The target is a bacterial CopZ zinc binding domain-containing protein, possibly just one domain of it: MSQFKTCPACGKIWLLRENFLKDAELSLVGYNVNFKQLELGLFLFNHTCGTTLAIPAGQFFDMYRGTIPAERMTDTPYCERHCKFQEDLSRCPVPCECAFVREIIQIIRNYPRGQRDLAPQG

The starting design is an 86-residue minibinder: NLNKKNQRVIKVKAKNGDTVLLHMYKEDGKYFFILFNLDTGEIEPFRQKKKTKKRAKGVLIDILELSFDVTEDEKKEYLKEFDSIQ

In silico complex, binder last:
């Protein structure tokens, strides 16, 4: 299979990642962190067909080009605990190994996918 | 209070060979998963606050494909188990 993702409920196919990222039918709604292997964490997307999709976060890691701190700050006093809450999509300002994934979340959330003037239809 | 109507537990094999109990339950009209890894003893709650049955089912389908070693027939059986939660 060469497609990027198939919807588990309605069967819609996104052949390329860019098709997925551009699609206004999808909304990033969650990030389930895998603290042992960050690439196996899950991004959760709601689809307008009424279901939620899960995709490994590692499929998006190449979108980040910055530095990644070597230290994990989880459970230290400096950690703001964003990674403890699945629906928390906020940036992490702490120099933590995990923070780059939250920058990827912003890239995905802000990905150009349609004009706002299309919304009045419905 | 959990009973046979509002929960299901299935035993599934992870792709890495671990045996996992997938606990699926309904609470206050929302659907949740908890993964109990029988080989490591780890517990992974997989909860979303606004998870309708349809949304939870989509996640279940995806995690069965991504994380577990299940046949198509097993997948259908596990989805029937999920669908039967009251």
């Amino acid at each position: 299979m060469s497609q990027f993702k198939t919807c588990p409920a309605c069967g819609k196919i996104w052949l390329l990642r860019e098709n997925f990222l551009k699609d206004a039918e999808l909304s990033l709604v969650g990030y389930n962190v895998n603290f042992k292997q960050l690439e196996l964490g899950l991004f959760l997307f709601n689809h307008t067909c009424g279901t939620t999709l899960a995709i490994p976060a590692g499929q998006f890691f190449d979108m980040y080009r910055g530095t990644i701190p070597a230290e994990r700050m989880t459970d230290t006093p400096y950690c703001e605990r964003h990674c403890k809450f699945q629906e928390d999509l906020s940036r992490c300002p702490v120099p933590c190994e995990c923070a780059f994934v939250r920058e990827i979340i912003q890239i995905i959330r802000n990905y150009p996918r349609g004009q706002r003037d299309l919304a009045p239809q419905g | 209070n959990l009973n046979k109507k509002n929960q299901r537990v299935i035993k599934v094999k992870a792709k890495n060979g671990d045996t996992v109990l997938l606990h699926m339950y309904k609470e206050d009209g929302k659907y949740f998963f908890i993964l109990f890894n029988l080989d490591t003893g780890e517990i992974e709650p997989f909860r979303q606050k606004k998870k309708t049955k349809k949304r939870a089912k989509g996640v279940l389908i995806d995690i069965l494909e991504l994380s577990f070693d299940v046949t198509e027939d097993e997948k259908k059986e596990y989805l029937k188990e999920f669908d039967s939660i009251q």

The site spans several target strands and neighbouring loops. The binder's first helix lies along target residues C49 to P56 and reaches K5 and P8, while its fourth strand and the following loop meet target N32, K36, L42, L44 and Q86. Nothing here rests on binding measurements: every structure and outcome is a prediction. Each trial makes substitutions in the best design so far, called the parent.

Q: What happens with D62F and L66F, both in the binder's first helix?

A: The variant ranks far worse. In the parent, D62 forms a salt bridge with target K5, hydrogen-bonds to the backbone of A54 and lies against P8 and A54, while L66 rests on target P56. With two phenylalanines, the binder cannot be placed reliably. Lost charge or added bulk could be responsible.

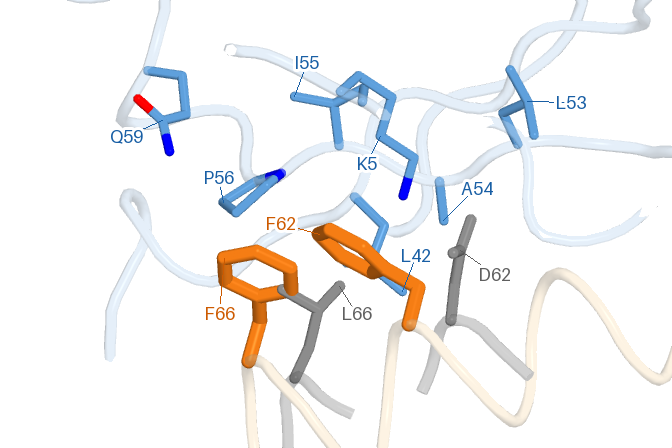
D62F and L66F near target K5, A54 and P56, with old side chains gray, new ones orange and target residues blue. Only one of the repeated predictions is pictured each time, with dashes for its possible hydrogen bonds; the description keeps to bonds found in a majority of the models.

Q: How does the same helix take R55M with D62Y?

A: Predicted affinity is much lower. Binder R55 had stretched across target N46, T51 and T52, a polar patch suited to arginine's hydrogen-bonding tip. Methionine lacks that tip and tyrosine lacks aspartate's charge, but the binding mode becomes uncertain and the two effects cannot be separated.

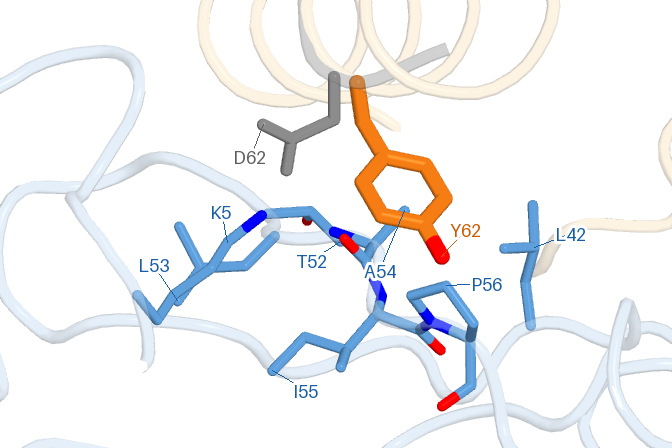
D62Y near target K5 and A54, with the variant overlaid on the parent's pose.

Q: What about F46R in the fourth strand, together with I61Y in the helix?

A: This is a far poorer predicted binder, with no dependable placement. Binder F46 had covered target N32 and L42, and I61 had leaned on P8. Putting a charge beside leucine or a large ring beside proline might each disturb the fit.

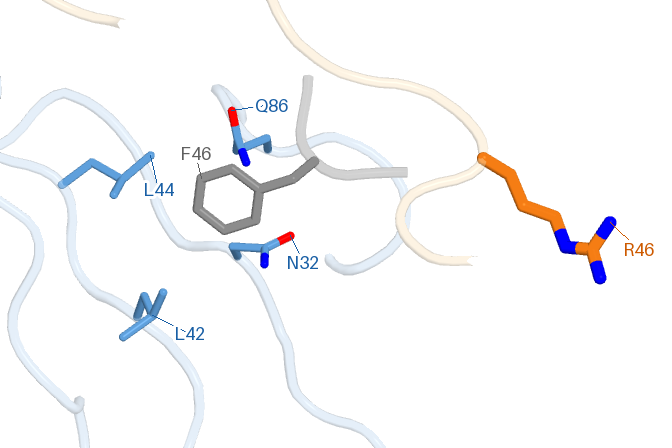
F46R near target N32 and L42, with the variant overlaid on the parent's pose.

Q: Suppose the fourth strand takes P45F and the next loop R47N?

A: The design ranks better, and both substitutions enter the parent. Binder P45 had only grazed target N32, and F45 grazes Q86 instead. R47 had a backbone hydrogen bond to Q86, which N47 merely brushes. These contacts do not explain the gain. Removing proline may let the strand adopt a more regular shape, though neither substitution is tested alone.

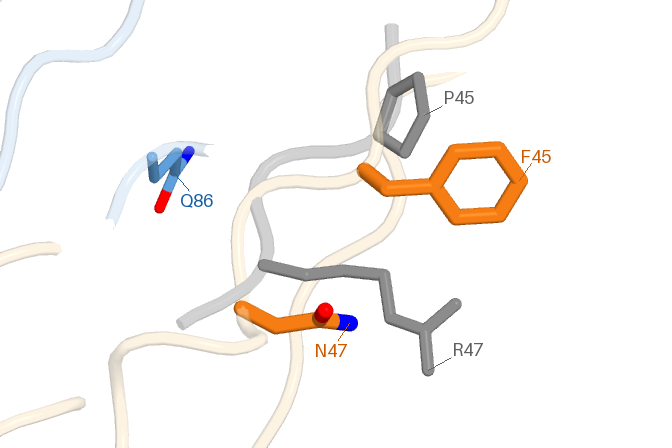
P45F and R47N beside target Q86.

Q: Where does pairing F46P in the strand with D62H in the helix lead?

A: It is predicted to diminish binding sharply. Proline removes the ring that covered target N32 and L42 and restricts the strand's backbone, while histidine cannot supply a negative charge for target K5. No trustworthy complex emerges, and either could be the cause.

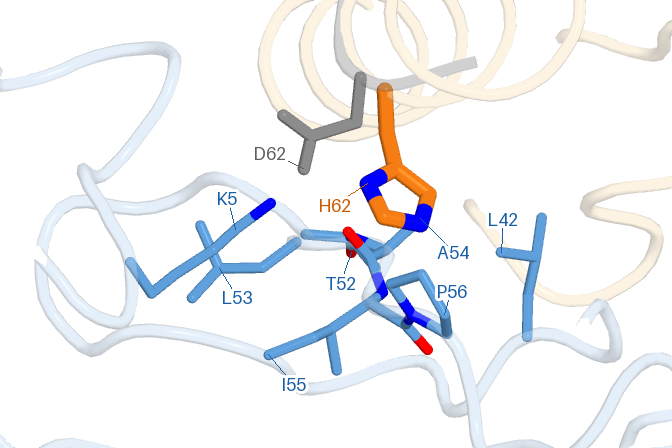
D62H near target K5 and A54, with the variant overlaid on the parent's pose.

Q: And the two branched side chains of F45V and D62T?

A: The pair ranks far below the parent, and its position on the target is unresolved. Binder F45 had only a glancing contact with target Q86, whereas D62 held the salt bridge to K5. That makes D62T the likelier cause, without proving it.

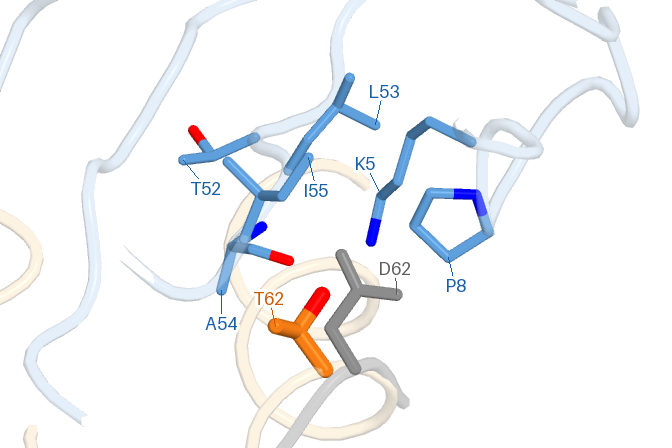
D62T near target K5, P8 and A54, with the variant overlaid on the parent's pose.

Q: What does R55K, which keeps a positive charge on the helix, do alone?

A: Predicted affinity falls steeply, and the binder has no reliable placement. Charge is evidently not enough here. Arginine's broad, flat end can lie over target N46, T51 and T52 and offer hydrogen bonds in several directions, which lysine's small tip probably cannot reproduce.

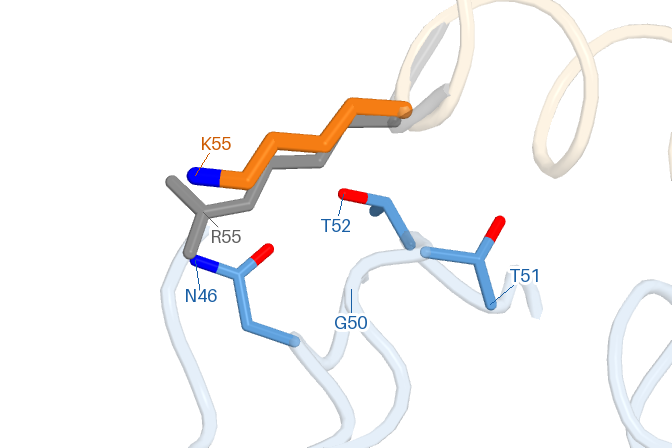
R55K beside target N46, T51 and T52.

Q: How about the reverse exchange next door, K54R?

A: It gives a poorer predicted binder. Like K54, the arginine hydrogen-bonds to the backbone of target C49, lies along G50 and T51, and keeps a backbone hydrogen bond to T51. The contacts leave the loss unexplained, although the slimmer lysine may fit this turn of the target more comfortably.

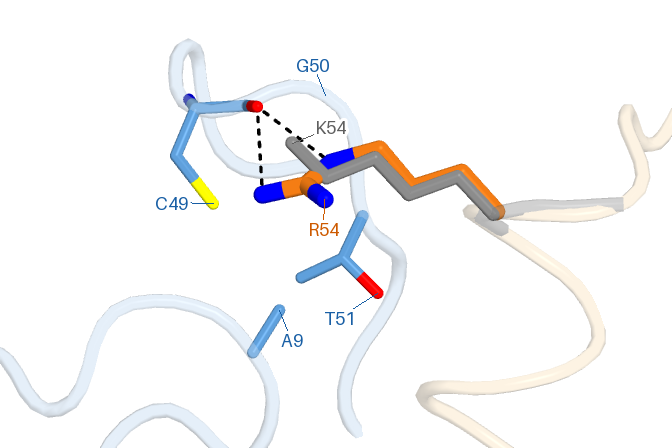
K54R beside target C49, G50 and T51.

Q: What follows from L66Q, farther along the helix?

A: The variant ranks much worse. Binder L66 had given target P56 a nonpolar partner, and with glutamine there is no convincing docked arrangement. A polar amide is probably a poor cover for the proline ring, so this small hydrophobic contact seems to matter a good deal.

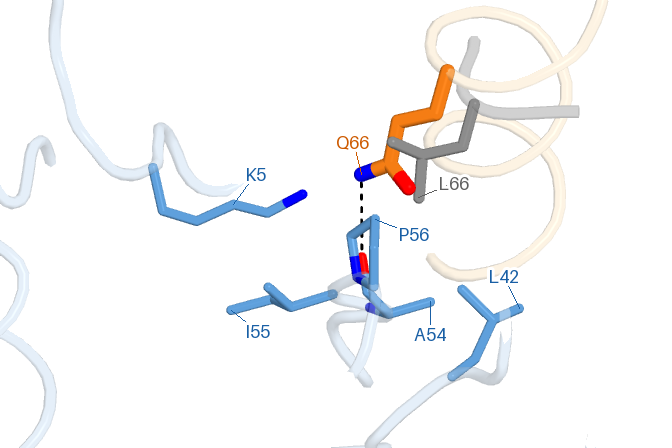
L66Q near target P56, A54 and L42.

Q: What comes of E27K in the second strand and K51L in the loop before the helix?

A: Together they are predicted to boost binding greatly, and both are carried forward. Neither position touches the target consistently, before or after. The interface shifts elsewhere: binder F45 takes over target N32 and L42 from F46, and F46 gains a backbone hydrogen bond to Q86. The substitutions may act through the binder's own conformation, letting the fourth strand settle differently, but their separate shares are unknown.

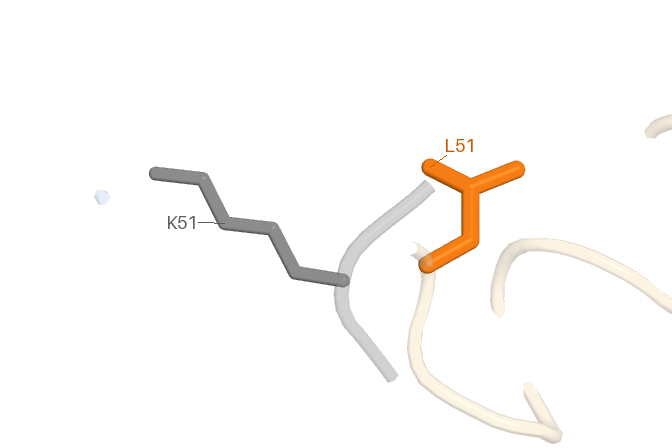
K51L, with no target residue near enough to be drawn.

Q: How does the new parent respond to I61K in the helix?

A: Predicted affinity is far lower. Binder I61 had rested against target P8; lysine keeps that contact and even adds a hydrogen bond to the P8 backbone. An extra hydrogen bond need not be a net gain, and here it may fail to repay the cost of taking a charged group partly out of water.

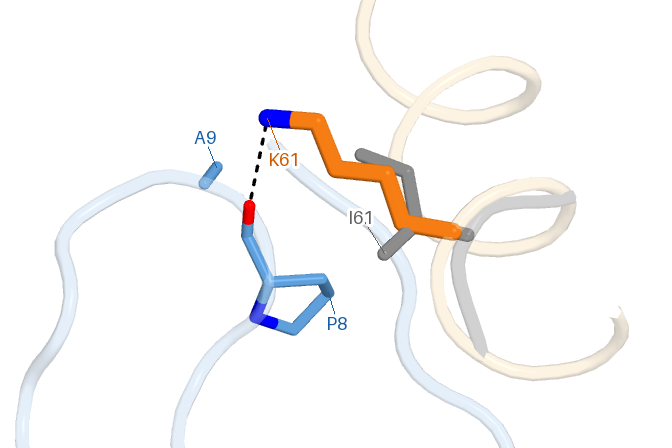
I61K beside target P8 and A9.

Q: What is the effect of F33L, in the binder's third strand?

A: It makes a better predicted binder and joins the parent. Neither phenylalanine nor leucine has a lasting contact with the target, so the interface offers no direct explanation. The smaller side chain may improve the binder's internal packing.

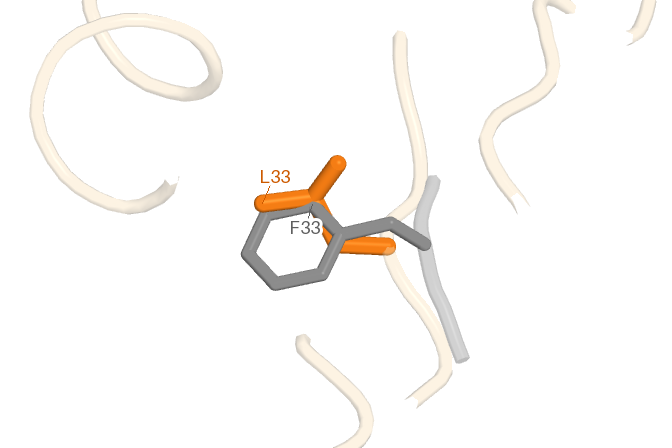
F33L, with no target residue near enough to be drawn.

Q: What if the fourth strand carries F45E?

A: The design ranks worse. Binder F45 had been lying over target N32, L42 and L44, whereas E45 makes only a backbone hydrogen bond to N32. Its neighbours rearrange: binder F46 returns to L42 but loses its bond to Q86, Q48 loses its bond to the K84 backbone, E44 bonds to N32 through its side chain instead of its backbone, and K49 gains a backbone bond to E87. The two target leucines probably prefer a ring to a carboxylate, and the rearrangement may compensate only in part.

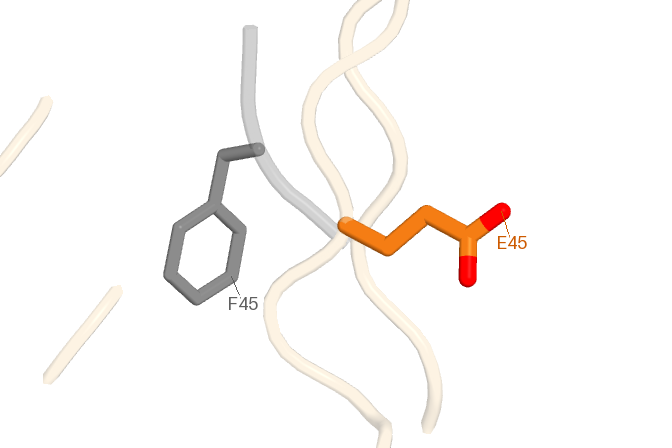
F45E, with the parent overlaid on the variant's pose and no target residue near enough to be drawn.

Q: What happens when K54R and D62T are combined in the helix?

A: They are predicted to diminish binding severely. Binder R54 keeps the lysine's contacts and also presses against target C49. T62 still touches P8 and A54, adds L53 and retains the hydrogen bond to the A54 backbone, but the salt bridge to K5 is gone. K54R alone cost less in an earlier parent, which suggests that losing the charge pair adds to the damage.

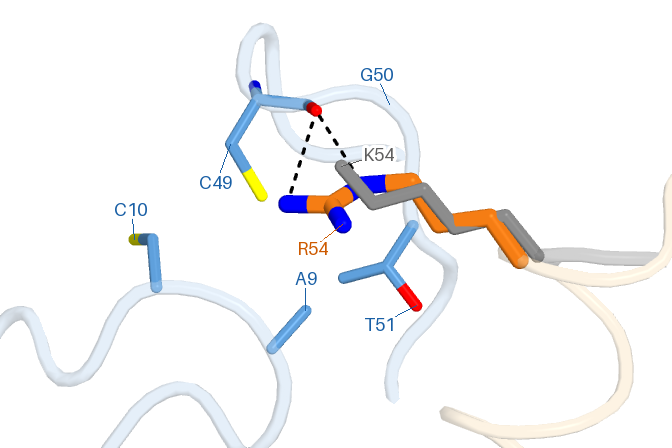
K54R beside target C49, G50 and T51.

Q: And D62L by itself?

A: It ranks far worse, leaving the binder without a credible placement. Leucine resembles aspartate in shape, but it can neither pair with target K5 nor hydrogen-bond to the A54 backbone through its side chain. This isolated substitution shows that position 62 matters in the predictions, and the need for a small acidic group would fit every replacement tried there.

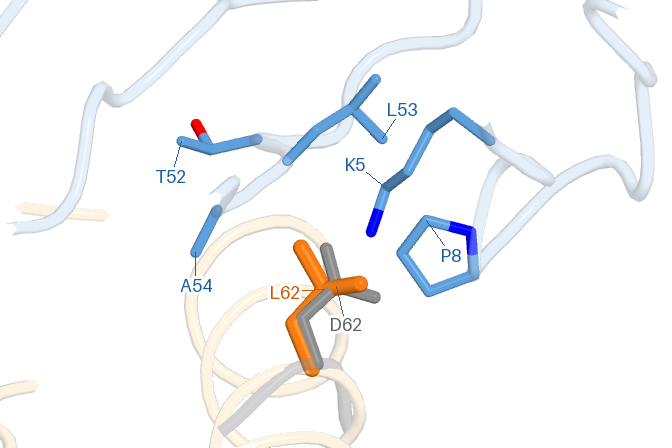
D62L near target K5, P8 and A54, with the variant overlaid on the parent's pose.

Q: How does E42D in the fourth strand fare alongside D62F?

A: The result is a much poorer predicted binder, with an uncertain binding mode. Binder E42, which formed a salt bridge with target K36 at the start, hardly reaches it in this parent. Losing the D62 bonds to K5 and A54 is the more plausible cause, though the effect of shortening E42 is not isolated.

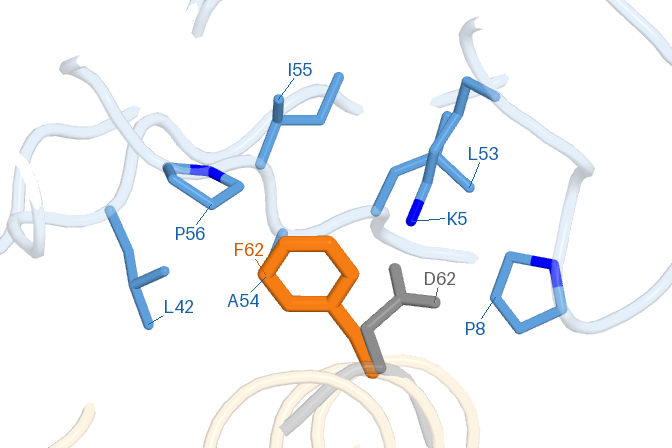
D62F near target K5, P8 and A54, with the variant overlaid on the parent's pose.

The best design overall carries E27K, F33L, P45F, R47N and K51L. It ranks far better than the start, and its interface is predicted with confidence: NLNKKNQRVIKVKAKNGDTVLLHMYKKDGKYFLILFNLDTGEIEFFNQKKLTKKRAKGVLIDILELSFDVTEDEKKEYLKEFDSIQ

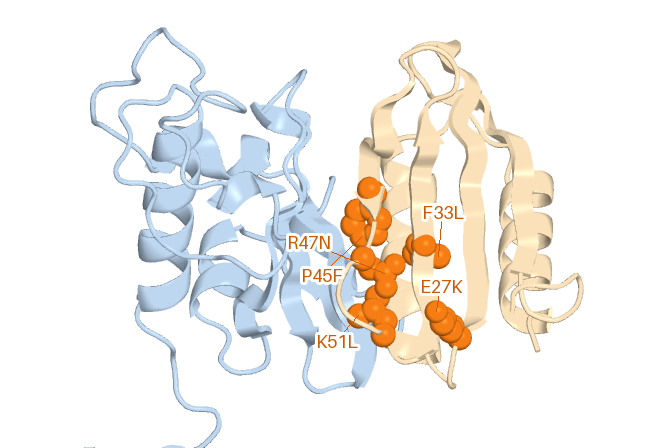
The whole final complex, with the target pale blue, the binder pale orange and side chains that differ from the start as orange spheres.

Against this target, the predictions favor keeping the helix's contact residues. Binder position 62 wants aspartate, to pair with target K5 and bond to the A54 backbone. Position 55 wants arginine over N46, T51 and T52, and position 54 prefers lysine beside C49 and G50. Nonpolar side chains suit the target's prolines, with I61 against P8 and L66 against P56. Binder V59 adds a backbone-to-backbone hydrogen bond with T52, and I63 touches L42, though neither was varied.

Along the fourth strand, the predictions favor phenylalanine at 45, covering target N32, L42 and L44. It is supported by backbone hydrogen bonds from binder E44 to N32 and from F46 to Q86, by Q48 against target K84 to Q86, and by a salt bridge from K49 to E87. They disfavor removing the charge at 62, exchanging lysine and arginine at 54 or 55, and putting polar or charged groups at 45, 61 or 66. Every improvement came from positions that had little or no side-chain contact with the target when changed, so the predictions favor preserving the anchors while adjusting the scaffold around them.